The target is ferrous iron transport protein A from Acetobacteraceae, with the sequence: MRLTQLSVASHSVIDHIEPLGPDDVIARRLGELGFVPGEPVRMIAHGPLGGDPVAVEIGFTRFALRQAEADRVILRSDPGERLAAE

The starting binder is a 124-residue nanobody (VHH): EVQLLESGGGEVQPGGSLRLSCAASGFIISRHAMSWYRQAPGKQREWVSTILVYGPTIYAESVKGRFTISRDNAKNTLYLQMSSLRAEDTAVYYCAKHRYDDGFIYVLMDDGYWGQGTLVTVKP

Modelled complex:
């Protein structure tokens, strides 16, 4: 499941970052900012048309991402499971 | 030096409308992602809305459909048009310029540049 598919207010756990190619600067930046395996993530908001951009939360940090950047983030595929308190 | 000055706050009745302004100096507002935040007394600062460099907007669910973020590049000014106001919208509203602005990933952290705030009070 990709991050862009996460419903507003839902939580998930990051599985990995999928680079678009070798030396993907954006994929590296995501990892440096805390988008790493095992990290909880919460969908805060979808943009008004087409769900672009998205706002997400990792720990106490919030991010805005365009869909192309958010599509690099792969979540653990565990449907129906919700995280308890953060 | 980056400076942000919010204005336009005041008292309104429930269901009323108000337009907040944020005059920016020290940078060109159209080249950066800009946000509104708010803080009610005794509560943590809450993200309200963001406008990205290329124009896309995004809103917190609690204000979606009621608030509109925009900017006037000629005046270097950010706006928040608020309508259908409710008591829970009472807060000090802050304009923010984000520290990270690489055009792709926007960090919406509290450690950016902030104005002094403008108080909005929605009467019961």
């Amino acid at each position: 499941m990709r991050l862009t598919q996460l419903s507003v207010a839902s939580h998930s756990v990051i599985d990995h970052i999928e680079p678009l190619g070798p030396d993907d600067v954006i994929a590296r930046r995501l990892g440096e900012l805390g988008f790493v395996p095992g990290e909880p993530v919460r969908m805060i908001a979808h943009g008004p048309l087409g769900g672009d951009p998205v706002a997400v939360e990792i720990g106490f940090t919030r991010f805005a991402l365009r869909q192309a950047e958010a599509d690099r983030v792969i979540l653990r595929s565990d449907p129906g499971e919700r995280l308890a308190a953060e | 030096e980056v400076q942000l000055l919010e204005s336009g706050g005041g008292e309104v009745q429930p269901g009323g409308s108000l337009r907040l302004s944020c005059a920016a100096s020290g940078f060109i507002i159209s080249r950066h992602a800009m946000s509104w935040y708010r803080q009610a007394p005794g509560k943590q600062r809450e993200w309200v809305s963001t406008i990205l460099v290329y124009g896309p907007t995004i809103y917190a669910e609690s204000v979606k459909g009621r608030f509109t973020i925009s900017r006037d590049n000629a005046k270097n000014t950010l706006y928040l048009q608020m309508s259908s106001l409710r008591a829970e919208d009472t807060a000090v509203y802050y304009c923010a310029k984000h520290r990270y602005d690489d055009g792709f990933i926007y960090v919406l952290m509290d450690d950016g540049y902030w104005g002094q705030g403008t108080l909005v009070t929605v009467k019961p």

The site centres on target strands comprising I44 to H46, V54 to A55 and T61 to L65. Nearby helices contribute the nonpolar I26, L30 and L33 and the charged R29 and E69, while target loops add residues including P48, D52, P53 and R66. Numbering is sequential along each chain and follows no antibody scheme. All structures and binding outcomes described here are computed predictions, and none has been measured.

In round 1, the binder mutations Y100H/L108F are predicted to be worse than the starting design. Both lie in CDR3, but neither this variant nor the start can be placed reliably on the target, so no contact explains the difference.

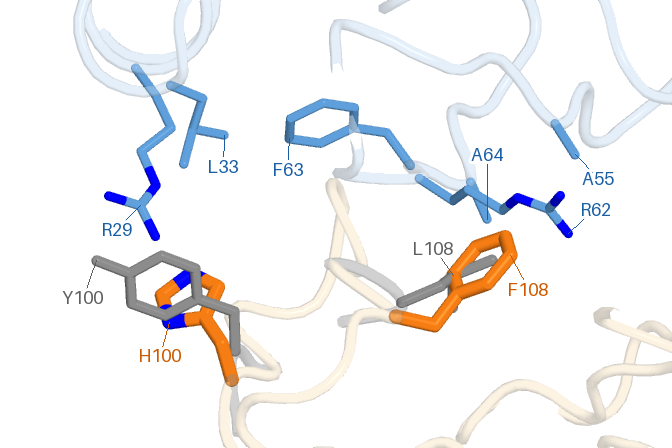
Y100H/L108F near target R29, L33 and R62 to A64, with old side chains in gray, new ones in orange and target residues in blue. Here and below, any dashes link polar atoms that lie close in one sampled model; some don't hold up in repeat predictions, and the text doesn't count them.

Round 2 evaluates P56Y, which is expected to bind about as strongly as the running best, still the start. Exchanging this CDR2 proline for a large aromatic residue leaves the binding mode unresolved, and the mutation is not kept.

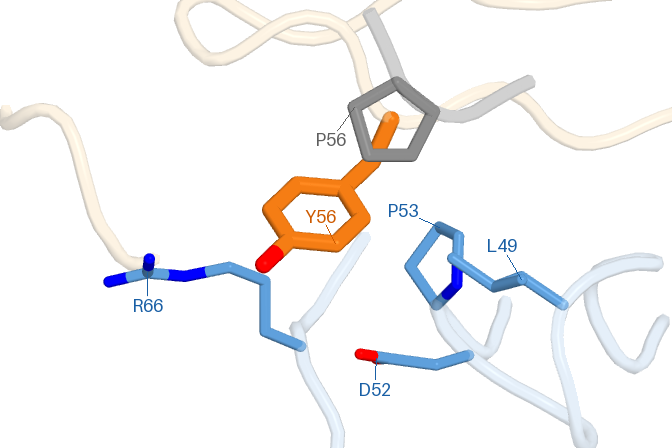
P56Y with target L49, D52, P53 and R66.

For Y100N, in round 3, the predicted effect is neutral. A small amide replaces the CDR3 ring, but without a dependable pose this says little about the position. The tyrosine stays.

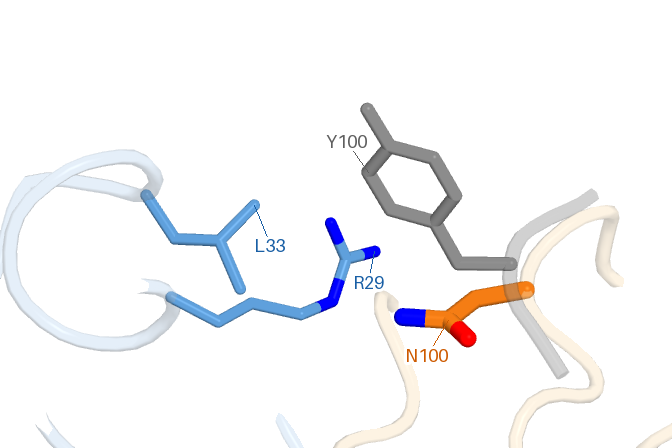
Y100N with target R29 and L33.

The I58L/Y106R mutations of round 4 reduce predicted affinity. One shifts a side-chain branch in CDR2 and the other adds positive charge to CDR3. The complex remains uncertain, and their effects cannot be separated.

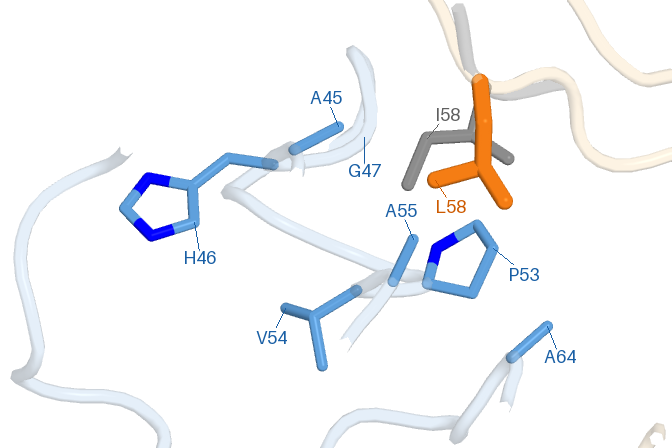
I58L with target A45 to G47, P53 to A55 and A64.

Round 5, I58D/Y106A, is also computed to be worse. Both mutations remove hydrophobic surface, which may matter, although there are no trustworthy contacts to support that reading.

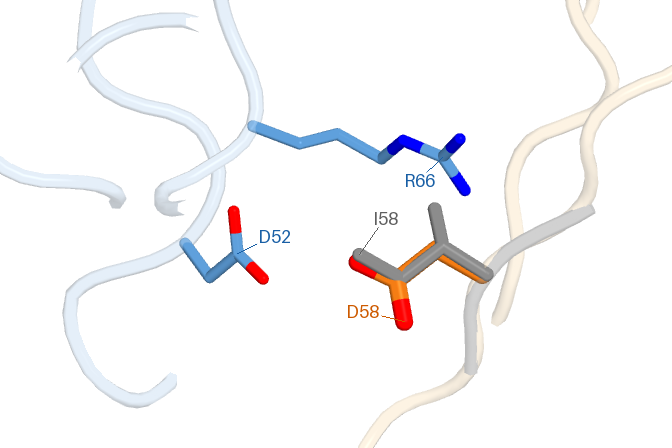
I58D with target D52 and R66, the old binder superimposed on the new pose.

Evaluated alone in round 6, L108F is predicted to bind more weakly than the running best. The pose is still undefined, but exchanging this leucine for a ring is unfavorable by itself and could account for the result of round 1.

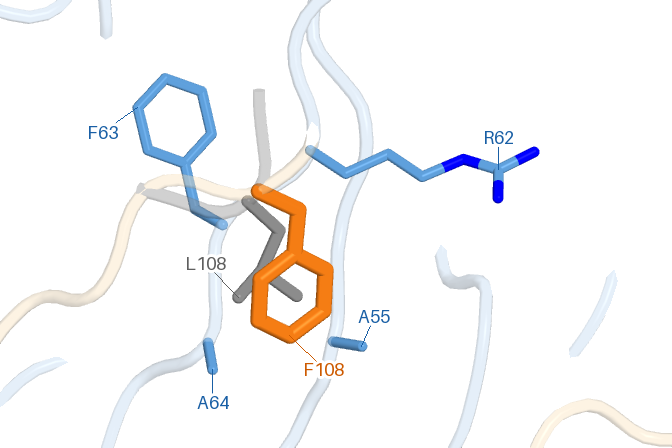
L108F with target A55 and R62 to A64.

In round 7, M109E has a favorable effect on predicted binding and is carried forward. The nanobody now adopts a well-defined pose, in which E109 of CDR3 rests against target T61 and hydrogen-bonds to it. A carboxylate is a much better hydrogen-bond acceptor than the methionine thioether, and it plausibly anchors this end of the loop.

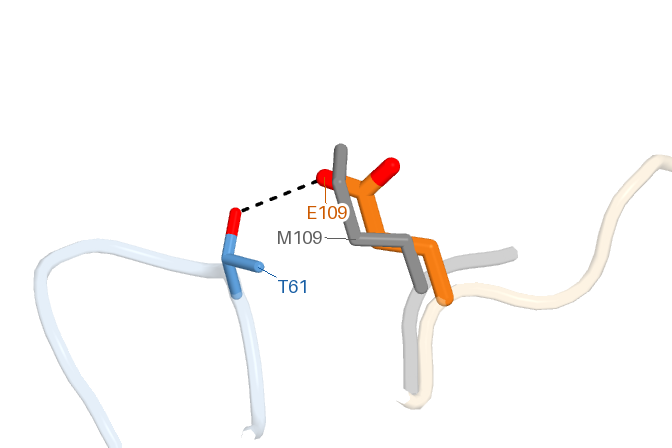
M109E with target T61.

The V107P mutation of round 8 lowers modelled affinity relative to this new running best. Binder V107 lies against target F63, between two CDR3 residues that form backbone hydrogen bonds with the target strand. With proline the pose becomes uncertain, probably because its constrained backbone suits this extended pairing poorly.

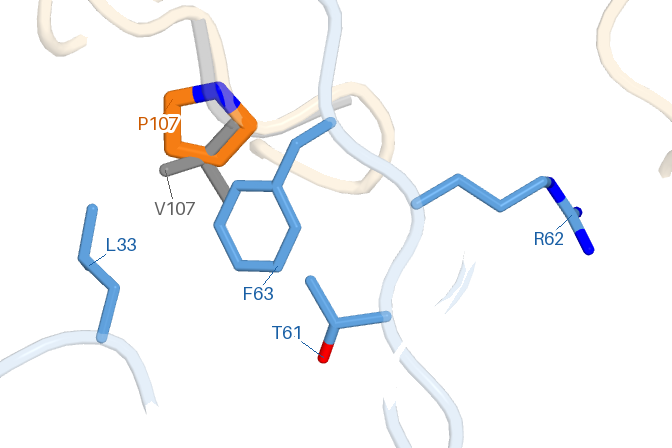
V107P with target L33 and T61 to F63.

Round 9, F104Y, is best summarized as neutral in the prediction, and phenylalanine is retained. Either ring at this CDR3 position contacts target I26 and E69, so the added hydroxyl seems to be accommodated without benefit.

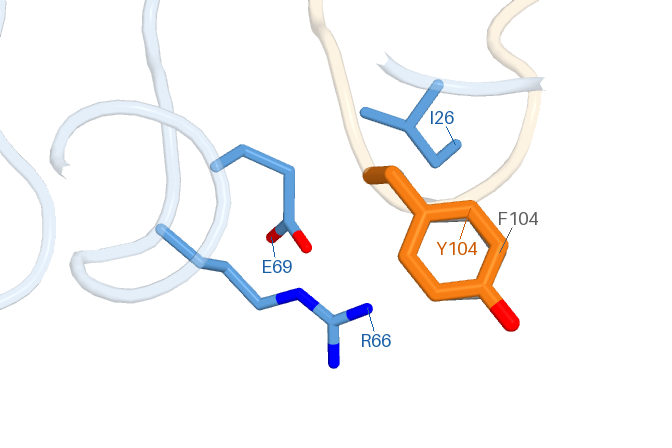
F104Y with target I26, R66 and E69.

Round 10 tests I58E, which is expected to bind more weakly than the running best. Binder I58 covers target A45, P53, V54 and A55, whereas the glutamate variant has no reliable placement. The likely cost is that of burying a charge against a nonpolar patch.

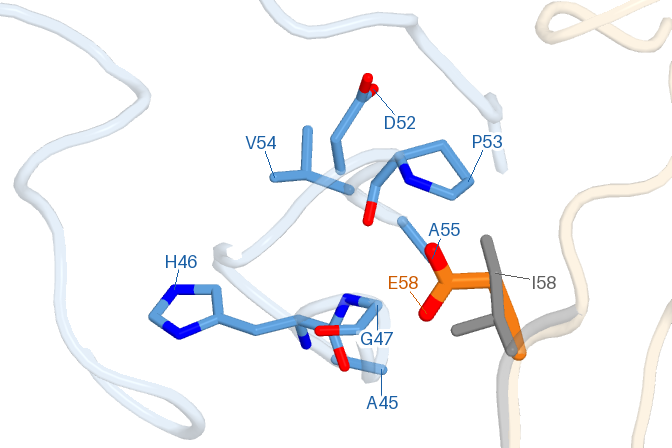
I58E with target A45 to G47 and D52 to A55, the variant superimposed on the earlier pose.

In round 11, the computed effect of Y106F/E109Y is unfavorable. Beforehand, binder Y106 touches target A64 and pairs with its backbone, while binder E109 bonds to target T61; afterwards the pose is unresolved. Loss of the glutamate is the natural suspect given round 7, but neither mutation is tested alone.

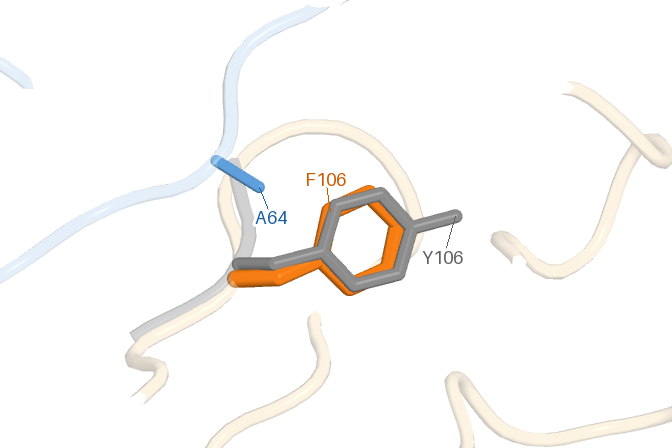
Y106F with target A64.

The V107W mutation of round 12 reduces predicted affinity. The valine's contact with target F63 gives way to an ill-defined complex, suggesting that an indole is too bulky to lie between the paired strand and its surroundings.

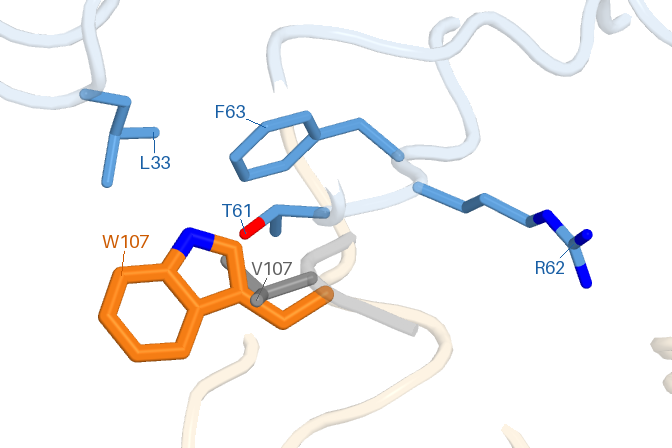
V107W with target L33 and T61 to F63.

Round 13, F104W, is likewise predicted to be worse. The binder loses the settled pose in which its F104 meets target I26 and E69. Since tyrosine is tolerated, this surface appears to accept a single ring more readily than a fused pair.

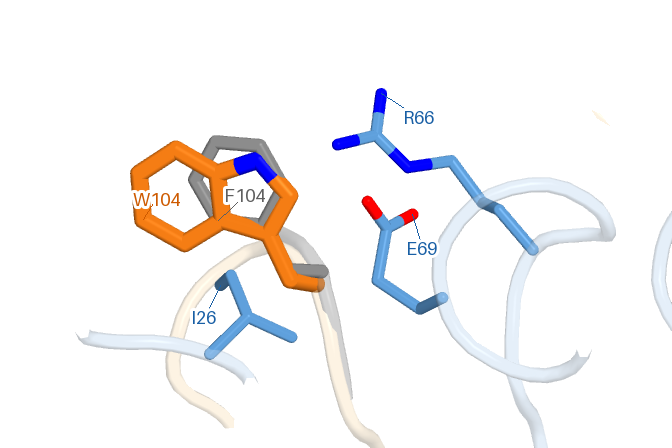
F104W with target I26, R66 and E69.

With Y106M, in round 14, the nanobody is modelled to bind more weakly than the running best. Tyrosine pairs through its backbone with target A64, while the methionine variant cannot be positioned with confidence. A flexible, unbranched side chain may support the extended conformation less well.

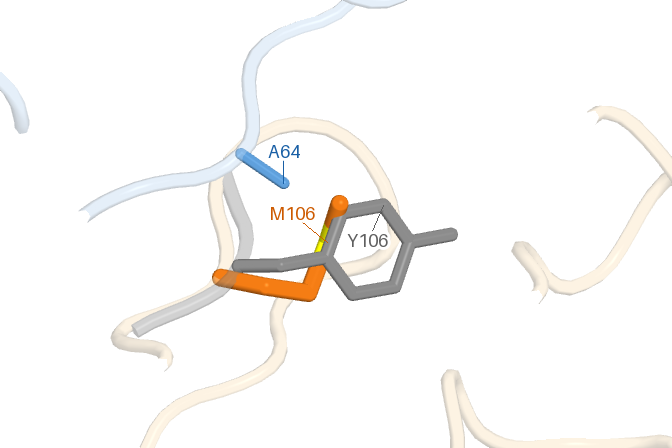
Y106M with target A64.

In round 15, Y106V has a strongly favorable effect on predicted binding and joins M109E in the running best. Valine keeps the backbone hydrogen bond to target A64 but gives up the tyrosine's packing there. Elsewhere, binder framework residue W47 shifts from target I44 to A55, binder L52 and P56 reach target R66, and binder I105 leaves target R29. Because β-branched residues favor strand geometry, the gain may come from a better-ordered CDR3 backbone, along with room for the nanobody to settle differently.

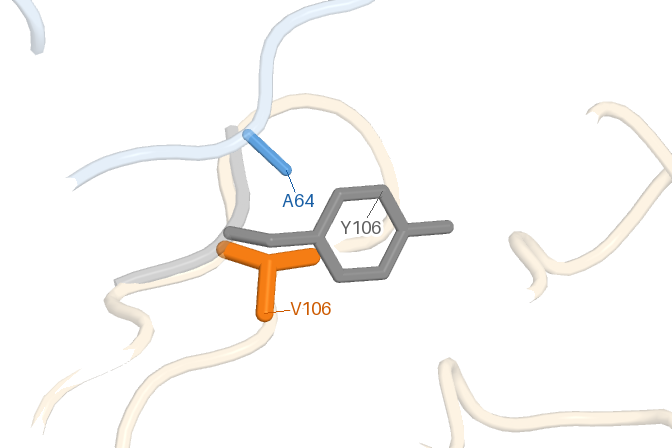
Y106V with target A64.

The L108W mutation of round 16 sharply reduces predicted affinity. Binder L108 shares a backbone hydrogen bond with target R62 and nestles against target R62, F63 and A64; with tryptophan, no dependable pose remains. Together with L108F, this suggests a space that fits leucine but not a larger, rigid aromatic group.

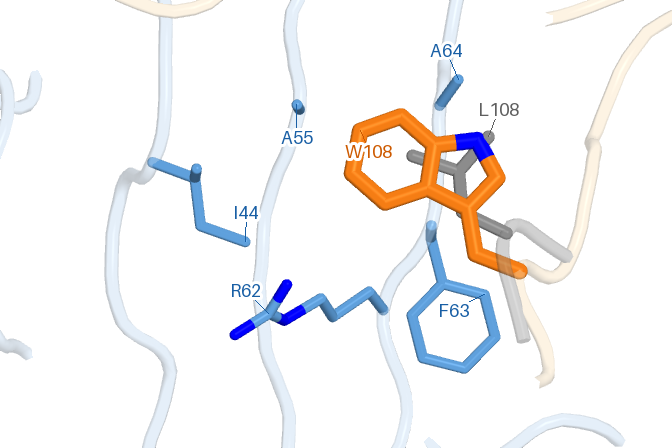
L108W with target I44, A55 and R62 to A64.

Round 17, V106I, comes out neutral in the prediction, so valine stays. Isoleucine preserves the backbone bond to target A64 and is also β-branched, consistent with conformational preference being what matters here.

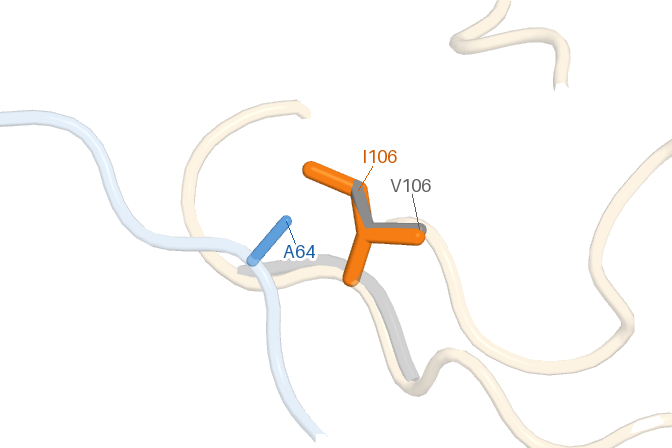
V106I with target A64.

Round 18 evaluates Y100E, which is expected to bind far more weakly than the running best. Binder Y100 leans on target L33, whereas glutamate finds no persistent partner. Binder D102 also loses contact with target R29, as does binder L108 with target A64. New contacts from binder I105 and E109 to target R29 and R62, respectively, evidently do not compensate. The ring probably helps seat CDR3 against the helix, a role that the neutral Y100N may have missed because that background lacked a defined pose.

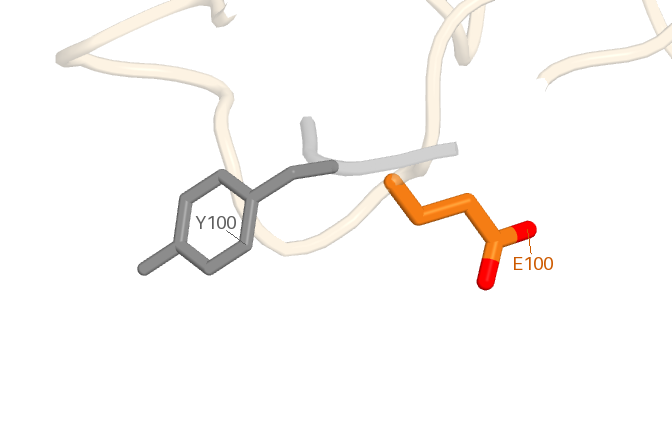
Y100E, with the old binder superimposed on the new pose and no target residue near enough to be drawn.

In round 19, P56G/I58V is favorable for predicted binding, and both mutations are kept. Binder P56 contacts target P53 and R66, whereas glycine only grazes target P53. The smaller V58 retains target A45, G47 and P53 but releases H46, V54 and A55. Meanwhile, binder Y54 gains a hydrogen bond to target D52, binder Y59 meets target P48, and target R66 exchanges binder L52 for F104. A slimmer, more flexible CDR2 may let its neighbours approach the target, though neither mutation can be credited individually.

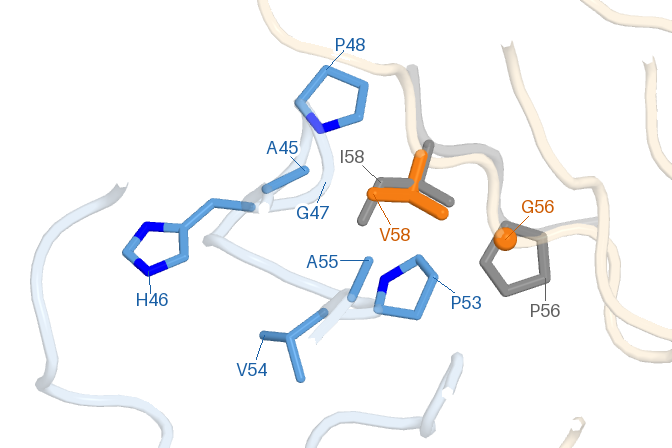
P56G/I58V with target A45 to P48 and P53 to A55.

The best design overall carries P56G/I58V/Y106V/M109E, has a confidently modelled interface, and is predicted to bind far better than the start: EVQLLESGGGEVQPGGSLRLSCAASGFIISRHAMSWYRQAPGKQREWVSTILVYGGTVYAESVKGRFTISRDNAKNTLYLQMSSLRAEDTAVYYCAKHRYDDGFIVVLEDDGYWGQGTLVTVKP

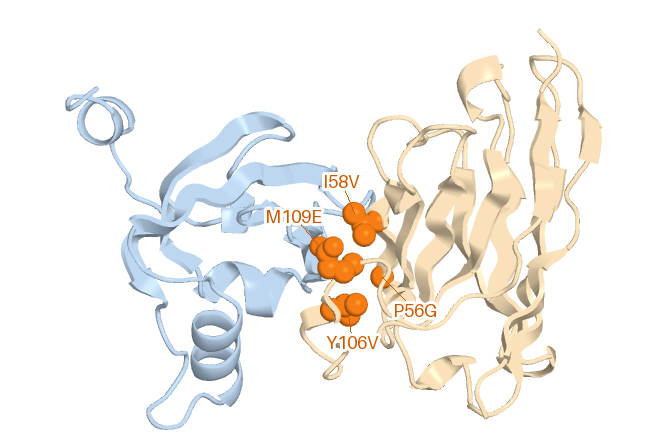
The final complex, with the target in pale blue, the binder in pale orange and the side chains that differ from the start as orange spheres.

Against this target, the predictions favor a CDR3 that runs alongside the target strand, with binder positions 106 and 108 making backbone hydrogen bonds to target A64 and R62. They prefer β-branched valine or isoleucine at 106, valine at 107 against target F63, and leucine at 108. Glutamate is favored at 109, where in the final model it touches target T61 and bonds to the backbone of target R62. Toward the helices, the preferred binder has tyrosine at 100 against target L33 and a single aromatic ring at 104 against target I26 and E69. Binder I105 adds nonpolar contacts with target L30, L33 and L65, and binder D102 forms a salt bridge with target R29, although neither is varied.

In CDR2, the predictions favor glycine at 56 together with a small nonpolar valine at 58, with binder Y54 and Y59 reaching the target loop. The binder changes they disfavor are acidic residues at 58 or 100, tryptophan at 104, methionine at 106, proline or tryptophan at 107, and aromatic bulk at 108.